# Side-chain replacements in an antibody Fv against a SinR family protein

An aspartate on one helix of the target, a SinR family protein from Pasteurellaceae, has unusually mixed company: the starting antibody Fv surrounds it with a valine, an arginine and another aspartate. All structures and outcomes described here are a model's predictions, plausible but untested by experiment.

Target sequence: MKNYLISYDLHSPHQDYSSLINKIKTAPYWAKVNDSAWFIKSPLTTMQIVNQLEQEIDHNDVVFVAEMSSCGWSKSLDQDVQSFIFNNWNA

Starting design: VH: QVQLVQSGAEVKKPGSSVKVSCKASGGTFSGVVVNWVRQAPGQGLEWMGGIIHLSGTANYAQKFQGRVTITADKSTSTAYMELSSLRSEDTAVYYCAREIDSDGVPAYAMDVWGQGTTVTVSS VL: QSVLTQPPSASGTPGQRVTISCSGSSSIIGFNGVNWYQQLPGTAPKLLIYDNNRRPSGVPDRFSGSKSGTSASLAISGLQSEDEADYYCAAPGASDTLRVFGGGIKLTVL

A model of the two together, with the target as the first chain:
């Protein structure tokens, strides 16, 4: 499986984005990096992931998906998230 | 308060199949995992498999691969577990359990359990 | 044999502190959060502790969890007669079993 960063920019503050979040959580591995970014592992390609996530957002919203060869974080990243990415990077 | 309500007790003959239902009441499963766990008389808990209710993606313990099928019906908030080729060793209480909806990372913790379904396999 | 190892039994008297252990490999307990379940006689399991030390709403603070290396512990302070139950640790497992339970420990309150 490949390691991905999902980044989104959501422009409808009154809209319920729970369907987008639930879709991200269907990945085999996921961690919330910040309010608008997630780590996942997936067997899918970048565009396959984009196509799945686009179904859950409006035309004004942006989703960006990047395959990562490495990542790092500042000390203030949630400890559970740091541990999850570290422990599962090669899974 | 979400409750998981399972189908009633079953008595089965060896070689037959059983299908147990698990319905969410007072809520839904959402995108979380629904697990199936069994407990034979006087024994410990044994994970059989689970399903992501929203996607229908199921995973099974190797021991049960090929005999167990776990499915979901999103329209009724119901999960199903079917165990085939029953043997006397399959006599157990079968539980469904919902995983906690965690925020930052998966917790894998089962926070809501069904009441259990007793399956007795006898000739 | 279970991948997570628990002693088969433990005992204590009312008011005492009891510690229940669970051990496993680094790939199970070392890398992952440990969950704890209580099963009263004739009932379904109930989640007591998740992610090593977190209590769900409604679980008394006399139940606490910890982890050190490949060993996890559930501590019960102020032991009560209703704490007599089976206790299971659990963790994410390897690819052949994605959820793993310990063998369980029967706690007797004397």
């Amino acid at each position: 499986m490949k390691n991905y960063l999902i980044s989104y920019d959501l422009h409808s503050p009154h809209q319920d984005y729970s369907s987008l979040i639930n879709k991200i959580k269907t990945a085999p591995y996921w961690a919330k990096v910040n309010d608008s970014a997630w780590f996942i592992k997936s067997p899918l390609t970048t565009m396959q992931i984009v196509n799945q996530l686009e179904q859950e957002i409006d035309h004004n919203d942006v989703v960006f998906v990047a395959e990562m060869s490495s990542c790092g974080w500042s000390k203030s990243l949630d400890q559970d998230v740091q541990s999850f990415i570290f422990n599962n990077w090669n899974a | 308060q979400v409750q998981l309500v399972q189908s009633g007790a079953e008595v089965k003959k060896p070689g037959s199949s059983v299908k147990v239902s698990c319905k969410a009441s007072g809520g839904t499963f959402s995108g979380v995992v629904v697990n199936w766990v069994r407990q034979a008389p006087g024994q410990g808990l044994e994970w059989m498999g689970g399903i992501i209710h929203l996607s229908g993606t199921a995973n099974y313990a190797q021991k049960f691969q090929g005999r167990v099928t776990i499915t979901a019906d999103k329209s009724t908030s119901t999960a199903y577990m079917e165990l085939s080729s029953l043997r006397s060793e399959d006599t157990a209480v079968y539980y469904c359990a919902r995983e906690i909806d965690s925020d930052g990372v998966p917790a894998y913790a089962m926070d809501v359990w069904g009441q259990g379904t007793t399956v007795t396999v006898s000739s | 044999q279970s991948v997570l190892t628990q002693p088969p039994s433990a005992s204590g008297t009312p008011g005492q502190r009891v510690t229940i252990s669970c051990s496993g490999s680094s790939s199970i307990i070392g890398f992952n959060g440990v969950n704890w379940y209580q099963q009263l006689p004739g009932t379904a399991p109930k989640l007591l502790i998740y992610d090593n030390n977190r209590r769900p709403s409604g679980v008394p603070d006399r139940f606490s969890g910890s982890k050190s290396g490949t060993s996890a512990s559930l501590a019960i302070s102020g032991l009560q007669s209703e704490d007599e139950a089976d206790y299971y640790c659990a963790a994410p497992g390897a690819s052949d079993t994605l959820r793993v339970f310990g063998g369980g420990i029967k706690l007797t309150v004397l």

Binder residues are marked HC (heavy chain) or LC (light chain) and numbered sequentially along each chain, not by an antibody scheme. Each trial makes one replacement in the baseline, the best design up to that point.

## 1. LC F31->Y

LC F31->Y, in CDR-L1, leaves predicted binding about the same. Both aromatic residues rest against target N87 and make a backbone hydrogen bond with it, so the added hydroxyl appears to offer nothing new. The starting design remains the baseline.

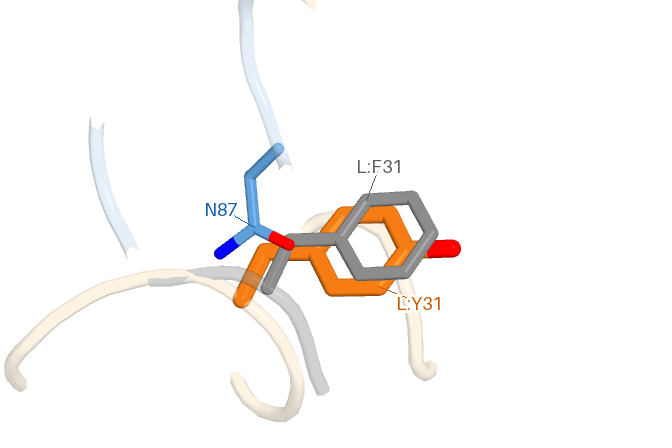
LC F31->Y beside target N87, with the old side chain in gray, the new one in orange and the target in blue. Throughout, dashed lines are the polar contacts of just the one model drawn; the text goes by what most predictions agree on, which may be fewer bonds.

## 2. HC Y108->F

With HC Y108->F in CDR-H3, the design is predicted to bind more weakly. The tyrosine only grazes target F84, and the phenylalanine has no lasting contact with the target. The hydroxyl may help to organize the loop, but so faint a contact hardly explains the loss. Tyrosine stays.

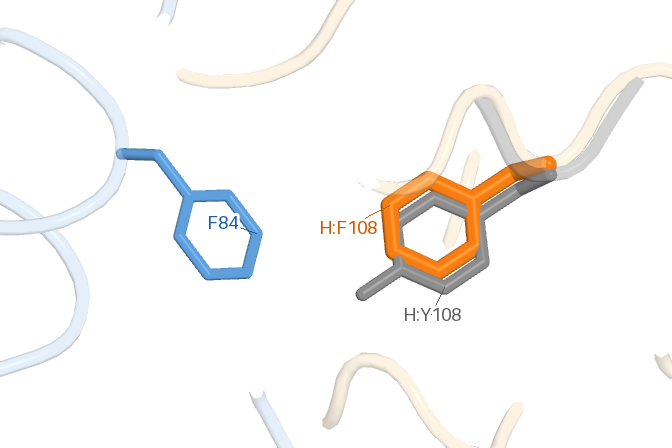
HC Y108->F with target F84.

## 3. HC A107->R

HC A107->R, at the neighbouring CDR-H3 position, is predicted to strengthen binding. Alanine makes no persistent contact, whereas the long, positively charged arginine reaches target D80 and forms a salt bridge. That aspartate already pairs with LC R54 but also lies near the negative LC D51, so another positive charge plausibly eases the local repulsion. The arginine enters the baseline.

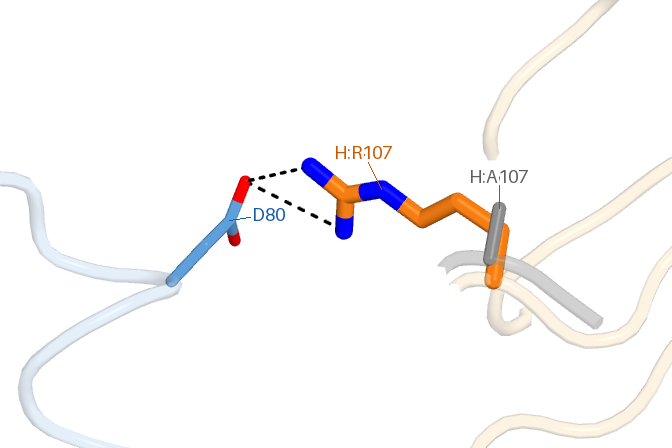
HC A107->R with target D80.

## 4. HC V105->I

HC V105->I makes the design far less likely to bind, by the model. This CDR-H3 valine nestles between target A31, on a strand, and the helical target residues D80, V81 and F84. With isoleucine, the model cannot place the antibody with confidence. The likely inference is that the space is too snug for even one more methylene group, and valine is retained.

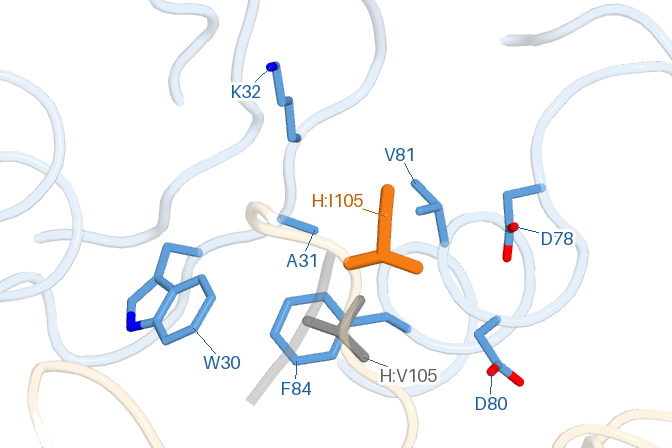
HC V105->I among target W30, A31, K32, D78, D80, V81 and F84.

## 5. HC R107->N

A large predicted loss follows HC R107->N. The salt bridge to target D80 disappears, and asparagine finds no stable partner on the target. Since neither alanine nor asparagine engages the aspartate, the position seems to need reach and positive charge, which a short polar amide cannot supply. The baseline keeps arginine.

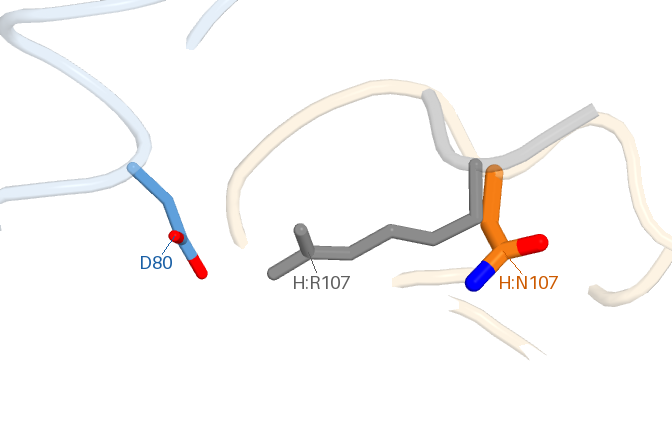
HC R107->N with target D80.

## 6. HC S102->E

HC S102->E, also in CDR-H3, gives a far poorer predicted binder. Serine makes a backbone hydrogen bond with target K25, while glutamate holds no steady contact and the antibody shifts on the target. HC R107 gains a salt bridge to target D78 and LC F31 meets target S83, but HC I52 leaves target T26, and HC V105 loses target A31 and D80. The new contacts apparently cannot make up for the disturbed ones, and serine stays.

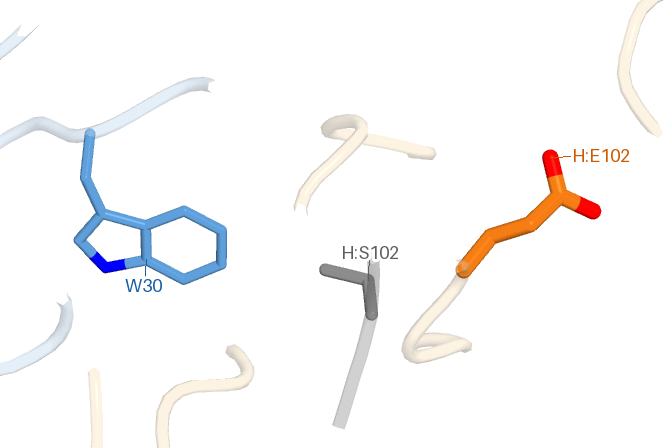
HC S102->E with target W30.

## 7. HC S30->E

Predicted binding is essentially unchanged by HC S30->E in CDR-H1. Serine and glutamate alike only brush target N22. The position seems to lie at the rim of the interface, where extra length and charge find no partner. The replacement is not carried forward.

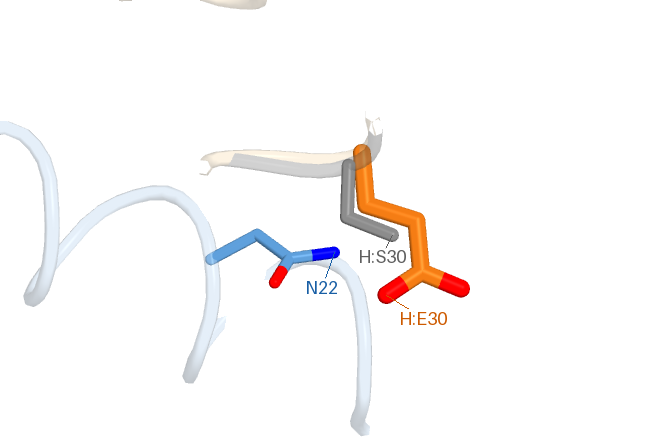
HC S30->E with target N22.

## 8. LC R99->N

LC R99->N, in CDR-L3, is predicted to weaken binding. Neither residue is in steady contact with the target, but nearby LC D96 loses its packing against target Y29. The effect is therefore probably indirect, with the arginine helping to hold the loop in position. It remains in the baseline.

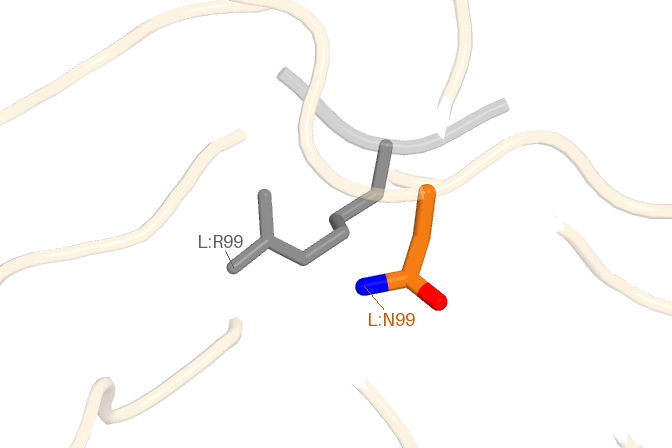
LC R99->N, with no target residue close enough to be drawn.

## 9. HC I52->L

After HC I52->L in CDR-H2, the design is less likely to bind, by the model. Leucine still lies against target T26, as isoleucine does, but HC S55 loses its own contact with that threonine. The two side chains are isomers, which suggests that branching close to the backbone matters for seating this loop on the target helix. Isoleucine is kept.

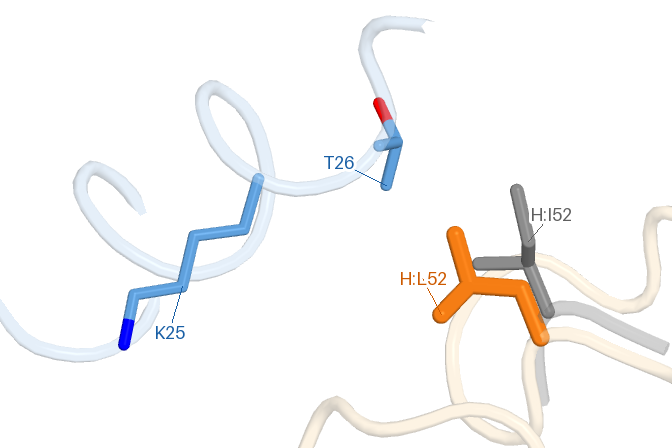
HC I52->L with target K25 and T26.

## 10. HC G104->Y

The design carrying HC G104->Y in CDR-H3 is predicted to bind more tightly. Glycine offers only a hydrogen bond between its backbone and that of target K32. Tyrosine preserves this bond and lays its side chain against target K32, D78 and V81, probably covering surface that glycine leaves unused. It joins HC R107 in the baseline.

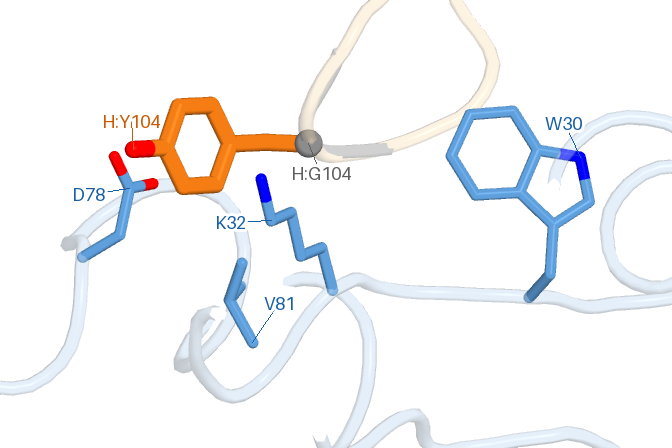
HC G104->Y among target W30, K32, D78 and V81.

## 11. HC S102->D

HC S102->D brings neither a predicted gain nor a loss. Aspartate keeps the backbone hydrogen bond that serine makes with target K25. Negative charge alone is thus unlikely to explain the result with glutamate in trial 6. Length is the better candidate, although the baseline has changed between the two trials. Serine is retained.

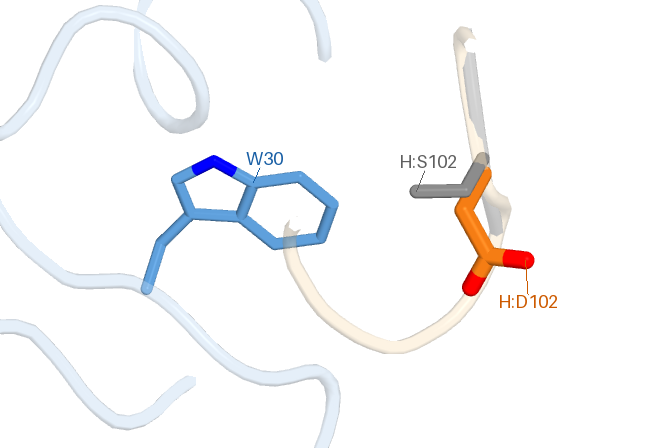
HC S102->D with target W30.

## 12. LC F31->T

LC F31->T yields a comparable predicted binder. In the current baseline the phenylalanine makes only glancing contact with target N87, and threonine does the same. Together with the tyrosine of trial 1, this suggests that an aromatic ring contributes little here. The baseline is unchanged.

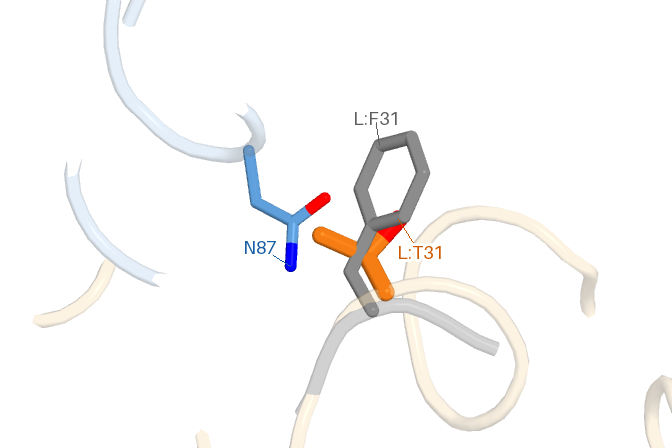
LC F31->T with target N87.

## 13. HC Y104->R

With HC Y104->R, the design is predicted to bind about as tightly as before. Arginine keeps the backbone hydrogen bond to target K32 and the packing against target D78 and V81. It gives up packing against the lysine but forms a salt bridge with the aspartate, in what appears to be an even exchange. Tyrosine stays in the baseline.

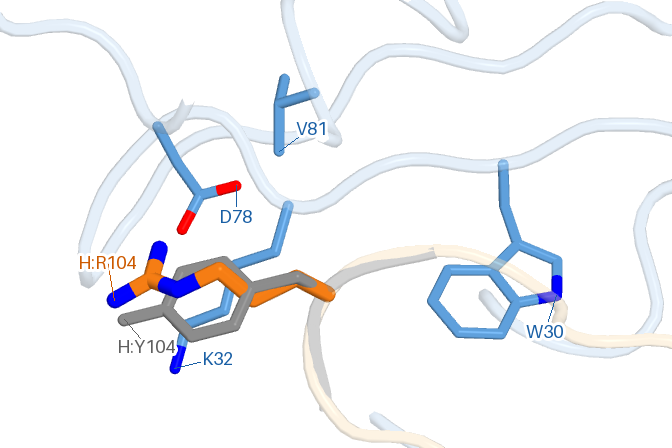
HC Y104->R among target W30, K32, D78 and V81.

## 14. LC D96->P

LC D96->P, in CDR-L3, produces a predicted gain. Aspartate touches target Y29, while proline sits against both target P28 and Y29. A nonpolar ring plausibly suits these two rings better than a carboxylate does, and proline may also stiffen the loop. The replacement is carried forward.

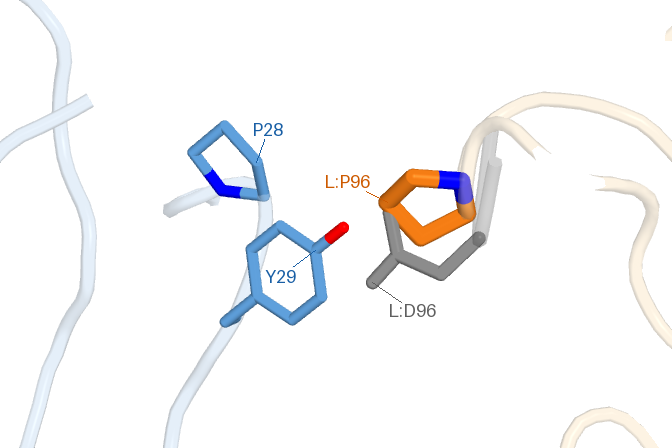
LC D96->P with target P28 and Y29.

## 15. HC L54->F

HC L54->F, in CDR-H2, makes a better predicted binder. The baseline's leucine rests on target N22, whereas phenylalanine extends across target S19, N22 and K23. These helical residues are polar, but their carbon atoms offer a surface that a broad, flat ring probably covers more fully. Phenylalanine enters the baseline.

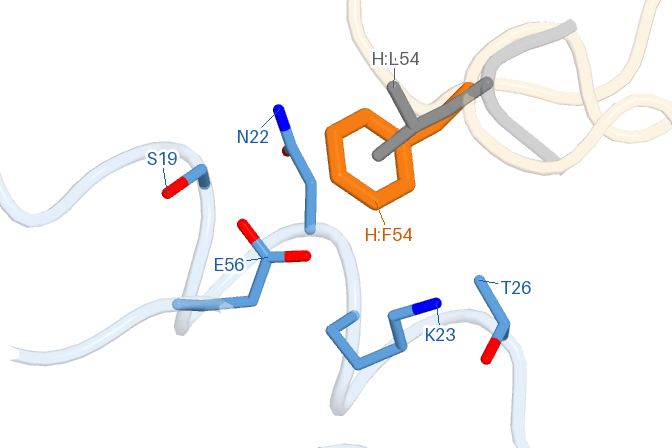
HC L54->F among target S19, N22, K23, T26 and E56.

## The final design and what the target favors

The best design of the series combines HC L54->F, HC G104->Y, HC A107->R and LC D96->P. It is a far better predicted binder than the starting design, and its interface is modelled with confidence.

Final design: VH: QVQLVQSGAEVKKPGSSVKVSCKASGGTFSGVVVNWVRQAPGQGLEWMGGIIHFSGTANYAQKFQGRVTITADKSTSTAYMELSSLRSEDTAVYYCAREIDSDYVPRYAMDVWGQGTTVTVSS VL: QSVLTQPPSASGTPGQRVTISCSGSSSIIGFNGVNWYQQLPGTAPKLLIYDNNRRPSGVPDRFSGSKSGTSASLAISGLQSEDEADYYCAAPGASPTLRVFGGGIKLTVL

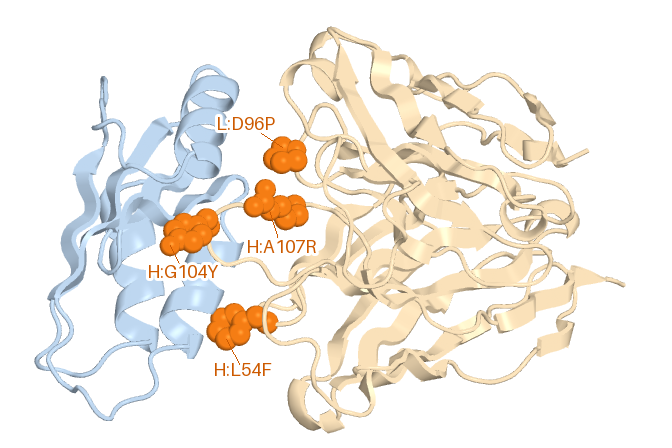
The whole final complex, with the target in pale blue, the binder in pale orange and the side chains that differ from the start as orange spheres.

The predictions favor an interface centred on CDR-H3. HC 104 benefits from a large side chain, tyrosine or arginine, that reaches target D78 and V81 while keeping the backbone bond to target K32. HC 105 favors a compact valine, and HC 107 an arginine paired with target D80. HC 102 suits a short residue, serine or aspartate, that preserves the hydrogen bond with target K25. The salt bridge from HC D101 to that lysine and the packing of HC P106 against target W30 and F84 are present in both the starting and final designs, although no trial tests them.

Around this centre, the model prefers well-fitted nonpolar side chains: isoleucine at HC 52 against target T26, phenylalanine at HC 54 along the same helix, and proline at LC 96 against target P28 and Y29. HC 30 and LC 31 tolerate the replacements tried without benefiting from them.

The predictions argue most strongly against enlarging HC V105 to isoleucine, lengthening HC S102 to glutamate and exchanging HC R107 for asparagine. They also favor keeping HC Y108 and LC R99, which scarcely meet the target themselves but may support the loops that do.